Student: What stands out at this site on the Arm DNA-binding domain-containing protein from Bacteroidota?

Tutor: An arginine on a mostly helical surface, right beside a tyrosine.

Student: Here is the target: MLEKSFGLLYYLKQTKNQKNENRYIYLRITVDGERREISTKRQWISDQWNAQLGRTTGISEEAKELHSYLDLVSVKVYRAKTKLLEDNKPVTAENIKDVLIGKDEKKFHHGSISTS

And the starting antibody Fv: VH: QVQLTESGPGLVAPSQSLSITCTVSGFSLTNYEVHWVRQPPGKGLEWLVVIFQNNLKFYNSALKSRLSISKDNSKSQVFLKMNSLQTDDTAMYYCARFASGLYWGQGTTLTVSS VL: DIELTQSPATLSVTPGDSVSLSCRASQSISSDLHWYQQKSHESPRLLIKYASTLASGIPSRFSGSGSGTDFTLSINSVETEDFGMYFCQQSESVPFTFGGGTKLEIK

How do they meet?

Tutor: That arginine, R79, forms a salt bridge with H:E33, while the second heavy-chain loop covers V75 and Y78. H: and L: mark the heavy and light chains, each numbered sequentially, and target residues have no prefix. All structures are modelled, and every outcome comes from comparing predicted interfaces, not from measurement.

Student: What does L:E92Y do? The glutamate only grazes R79.

Tutor: The variant ranks about level with the start, which remains the working design. The tyrosine finds no lasting contact.

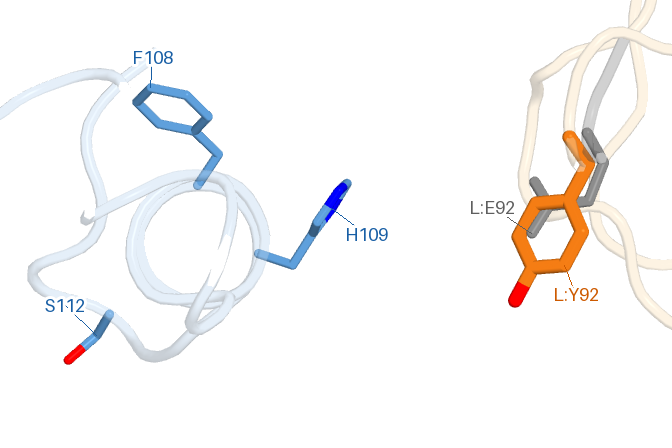
L:E92Y with F108, H109 and S112; in close-ups, old side chains are gray, new ones orange and target residues blue. These views use one predicted model apiece and draw its polar contacts as dashes; the text follows the consensus of the predictions, so the two can differ.

Student: And L:S91N, where the serine has a backbone hydrogen bond with R79?

Tutor: Predicted binding hardly changes, so the serine stays. Asparagine only brushes R79, suggesting that the bond contributes little.

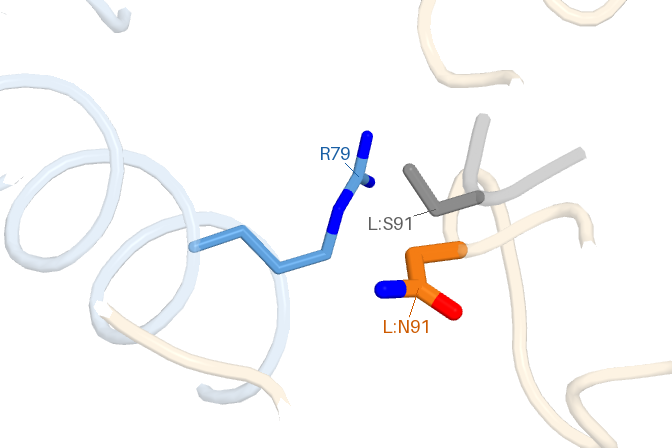
L:S91N with R79.

Student: What about L:S30T/L:Y50R/L:F96Y? L:S30 has no steady partner, L:Y50 rests on E86, and L:F96 on R79.

Tutor: It is a tie, and none is kept. L:T30 stays free, and L:Y96 adds a hydrogen bond to its packing on R79. L:R50 pairs with D87 but sits near the like-charged K83, so gains and costs may cancel.

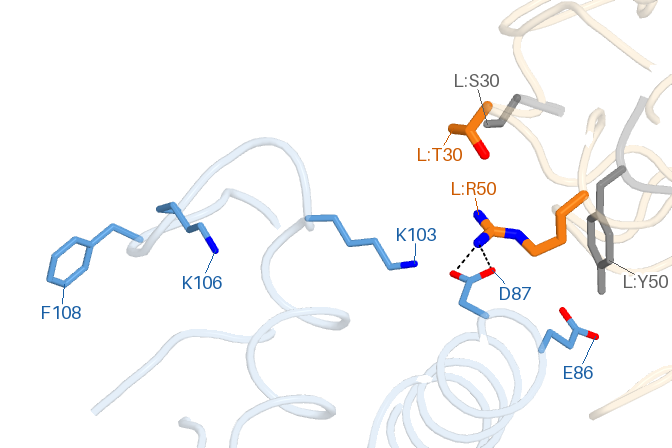
L:Y50R and L:S30T with E86, D87, K103, K106 and F108.

Student: Does L:E92K, reversing the charge at the edge of R79, matter?

Tutor: Predicted affinity holds steady, and the working design stands. The pose shifts and L:S91 hydrogen-bonds to R79, but the lysine itself engages nothing consistently.

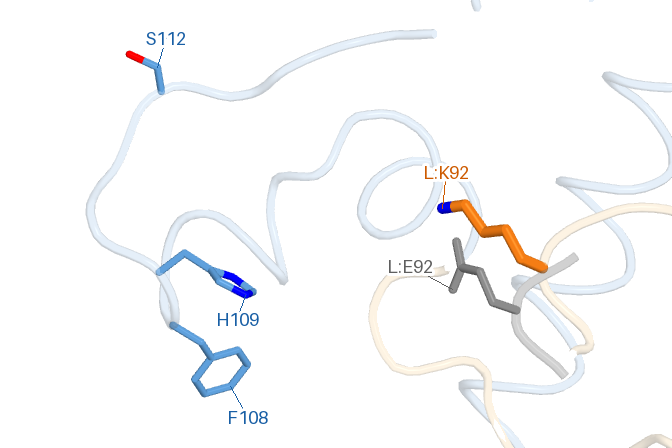
L:E92K with F108, H109 and S112.

Student: H:N54 lies against Y78. What happens with H:N54K?

Tutor: Predicted binding is stronger, and this becomes the working design. Lysine still packs on Y78, and H:F52 now does too. Its long aliphatic stem may suit the ring and help the loop settle around it.

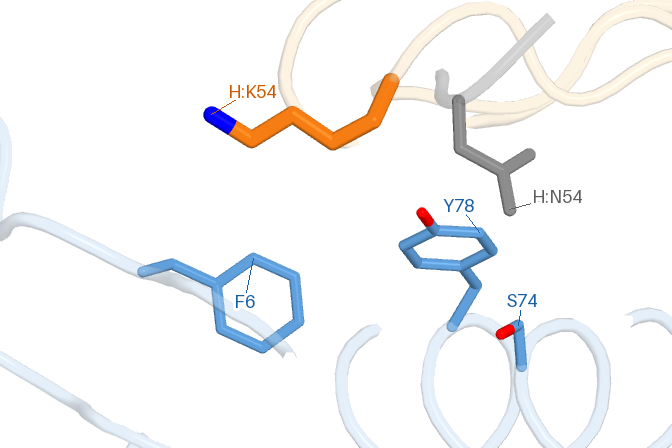
H:N54K with F6, S74 and Y78.

Student: And H:L56H? That leucine packs against D71 and Y78.

Tutor: Predicted affinity falls sharply, so leucine stays. The model cannot place the antibody reliably, leaving no contacts to interpret. Perhaps a flat, polar ring fits poorly where an aliphatic side chain sat.

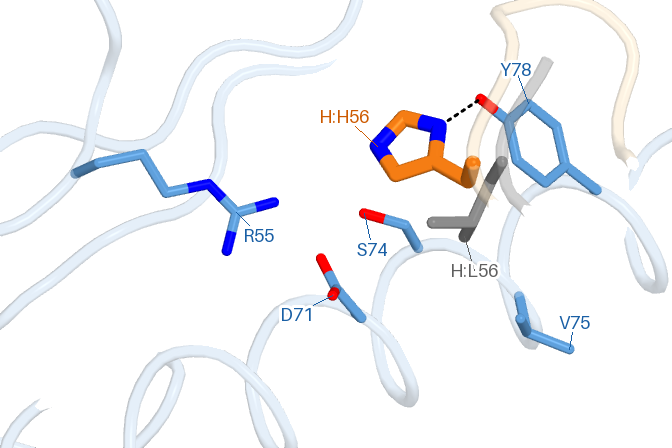
H:L56H with R55, D71, S74, V75 and Y78.

Student: H:Y32 leans on T82. What does H:Y32F show?

Tutor: The ranking barely moves, and tyrosine is retained. Phenylalanine packs on T82 as well, so the hydroxyl seems dispensable at this stage.

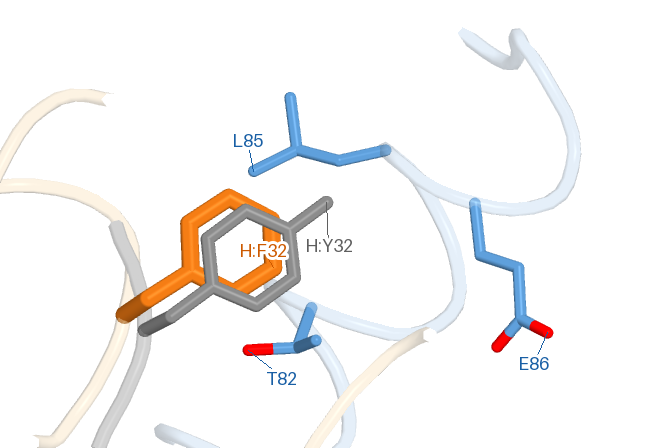
H:Y32F with T82, L85 and E86.

Student: How about H:N31Y/H:L56K/L:E92K? H:N31 has a backbone hydrogen bond with T82 and packs on L85, H:L56 touches D71 and Y78, and L:E92 skims R79.

Tutor: This ranks far lower and is dropped. No trustworthy pose emerges. L:E92K was neutral earlier, so suspicion falls on the heavy-chain replacements, though they cannot be separated.

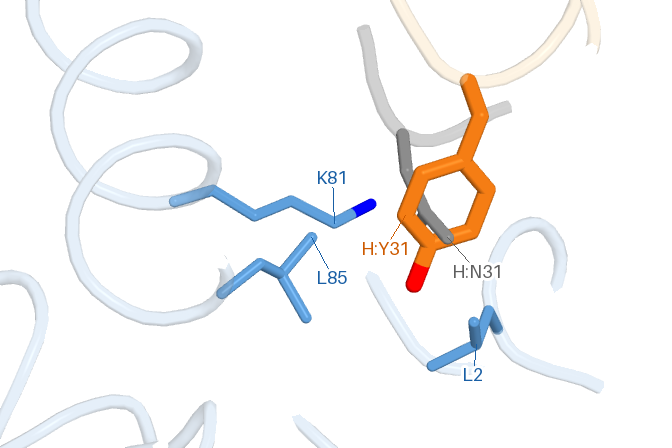
H:N31Y with L2, K81 and L85.

Student: With H:K54 in place, does L:E92Y behave differently? The glutamate still just reaches R79.

Tutor: Again the predicted binding is essentially unchanged, and it is not adopted. Tyrosine has no stable partner, consistent with a peripheral position.

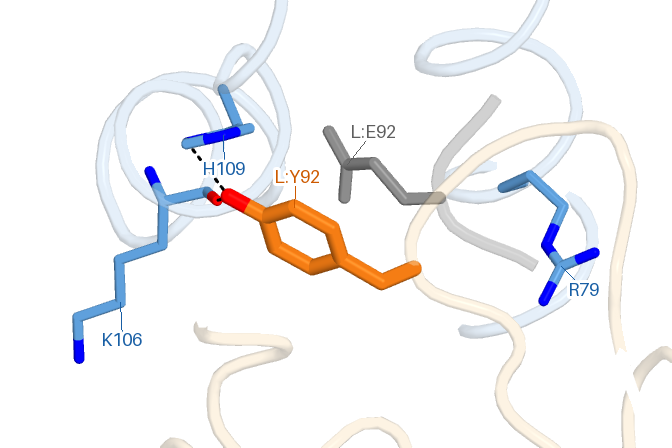
L:E92Y with R79, K106 and H109.

Student: What of H:L56M/L:D32Y? The leucine sits on D71 and Y78, and the aspartate forms a salt bridge with R79.

Tutor: Predicted binding is weaker, so both originals remain. In a shifted pose, methionine keeps the leucine's contacts and adds S74, H:A99 packs on T82, and L:Y32 rests on K83. Losing the salt bridge is a plausible cause, but methionine could share the blame.

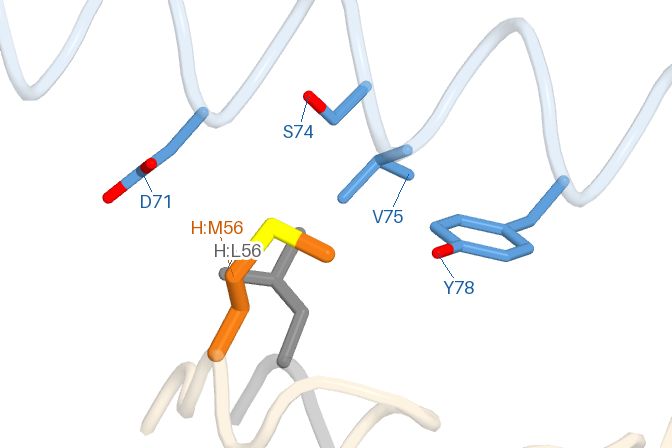
H:L56M with D71, S74, V75 and Y78.

Student: And H:F52W/H:L56Y? H:F52 covers V75 and Y78, beside the leucine on D71 and Y78.

Tutor: There is a steep fall in predicted affinity, and the pair is discarded. The pose is too uncertain to read. Two larger rings may crowd the helix, although either could be responsible.

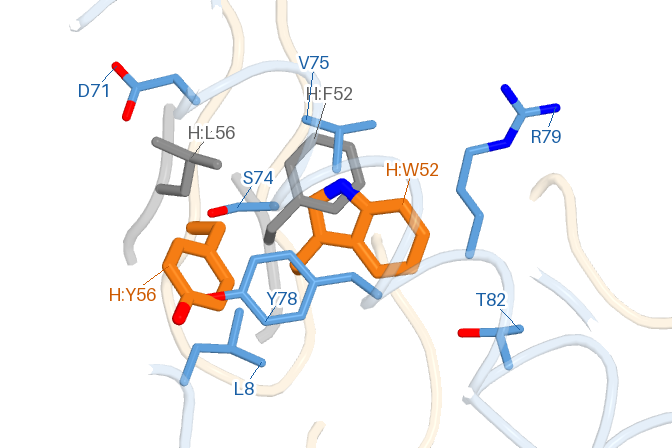
H:L56Y and H:F52W laid onto the earlier design's pose, with L8, D71, S74, V75, Y78, R79 and T82.

Student: What happens with H:Y32R/L:Y50K? The first tyrosine packs on T82, and the second now barely meets E86.

Tutor: The variant ranks lower and is set aside. The pose moves, L:K50 forms a salt bridge with E86, and H:A99 packs on T82, but H:R32 only grazes L85. Since phenylalanine was tolerated at H:32, losing the ring may outweigh the new charge pair.

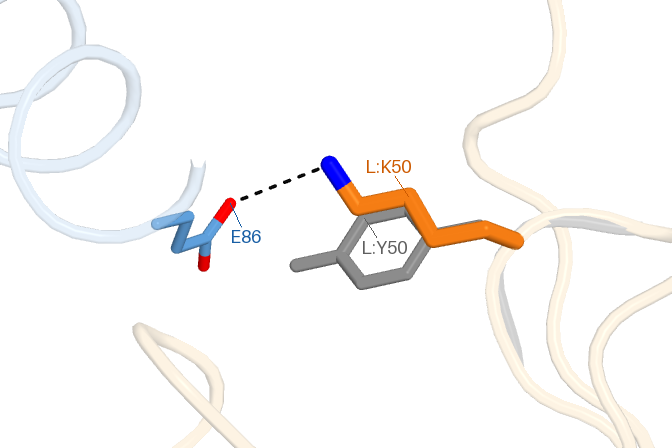
L:Y50K with E86, the old binder laid onto the new pose.

Student: H:A99 is in light contact with T82. Does H:A99T change things?

Tutor: Predicted affinity is about the same, so alanine stays. Threonine packs more fully on T82, with no evident benefit.

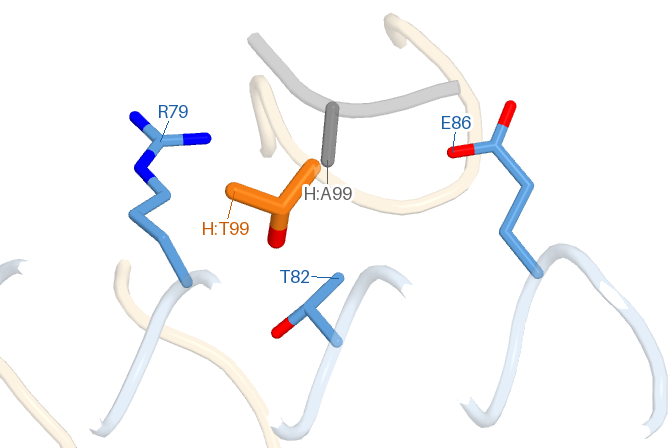
H:A99T with R79, T82 and E86.

Student: And H:T30S/H:F98Y? The threonine hydrogen-bonds to E3, and the phenylalanine has no consistent target contact.

Tutor: Predicted affinity rises greatly, making this the working design. The pose shifts: H:S30 brushes K81, H:Y98 lightly meets R79 and T82, and H:A99 packs on E86. These modest contacts hardly explain so large a gain. The antibody may sit better overall, but neither replacement can be credited alone.

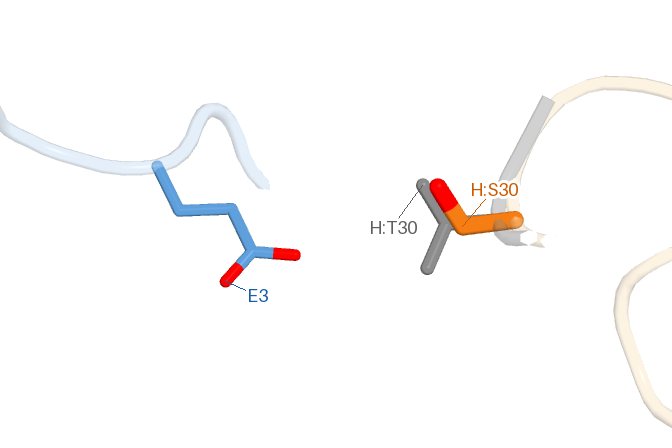
H:T30S with E3.

Student: What about H:N31D/H:Q53D/L:P95Y? H:N31 hydrogen-bonds to K81, has a backbone bond with T82 and packs on L85. H:Q53 packs on Y78 and hydrogen-bonds to its backbone and to T82. L:P95 has no steady contact.

Tutor: It ranks higher, and all three are carried forward. H:D31 makes a salt bridge with K81 and keeps the other contacts. H:D53 retains packing and a backbone bond with Y78 but lets go of T82, while L:Y95 finds no partner.

Elsewhere, H:S30 gains a backbone bond with K81, H:Y32 packs on L85 and L:V94 on V75, and L:S91 loses its bond with R79. Acidic side chains plausibly suit this basic stretch, though the uncontacted L:Y95 might also help by reshaping its loop.

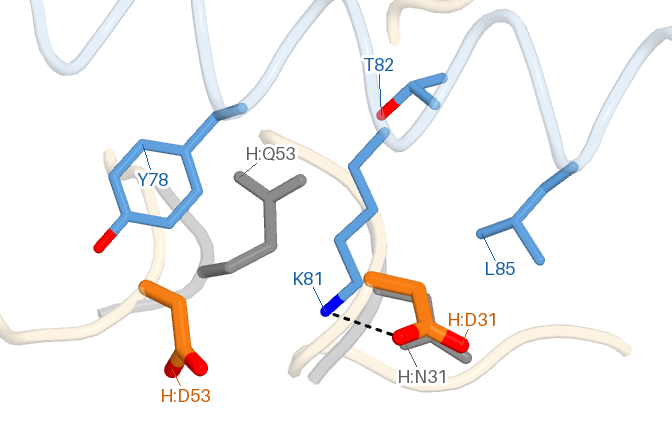
H:N31D and H:Q53D with Y78, K81, T82 and L85.

Student: And H:D31G/L:S31K? The aspartate engages K81, T82 and L85, while the serine is free.

Tutor: Predicted binding stays roughly level, and the working design is unchanged. Glycine keeps only the backbone bond with T82, and the lysine has no steady contact. So the K81 salt bridge appears inessential and may not explain the previous gain.

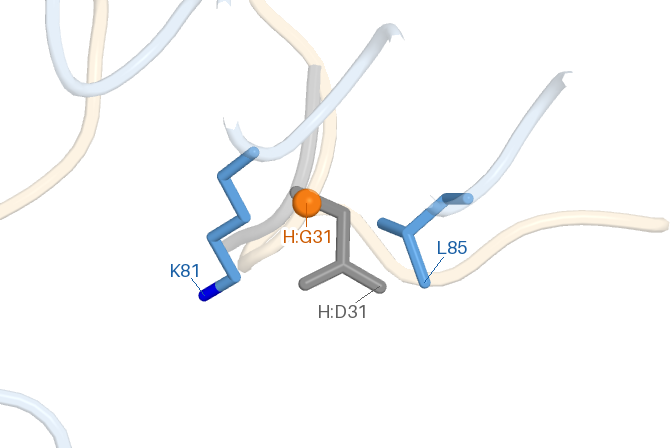
H:D31G with K81 and L85.

Student: Which design comes out best?

Tutor: The one carrying H:T30S/H:N31D/H:Q53D/H:N54K/H:F98Y/L:P95Y. It ranks far above the start, with a confidently predicted interface: VH: QVQLTESGPGLVAPSQSLSITCTVSGFSLSDYEVHWVRQPPGKGLEWLVVIFDKNLKFYNSALKSRLSISKDNSKSQVFLKMNSLQTDDTAMYYCARYASGLYWGQGTTLTVSS VL: DIELTQSPATLSVTPGDSVSLSCRASQSISSDLHWYQQKSHESPRLLIKYASTLASGIPSRFSGSGSGTDFTLSINSVETEDFGMYFCQQSESVYFTFGGGTKLEIK

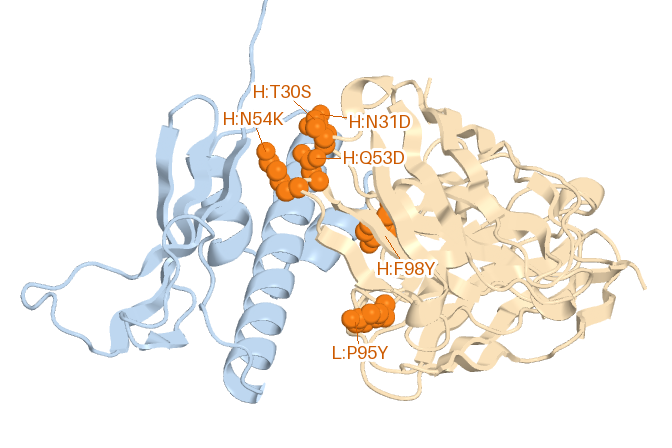
The whole final complex, with the target pale blue, the binder pale orange and side chains that differ from the start as orange spheres.

Student: So what does this target want?

Tutor: The predictions favor nonpolar cover over the stretch from D71 to Y78, supplied by H:F52, H:L56, H:F58 and L:V94. They also favor complementary charges, with H:E33 facing R79 and H:R97 facing E86, and a ring at H:32 against T82 and L85. Lysine at H:54 helps on its own. H:S30 with H:Y98, and H:D31 with H:D53 and L:Y95, are supported only as groups, and H:31 seems to need little beyond its backbone.

Avoid disturbing H:L56, since every variant that replaced it ranked lower, though only histidine was tried alone. Be wary of enlarging H:F52 or removing the acid at L:32, and expect little from L:92. A new salt bridge does not by itself ensure stronger predicted binding.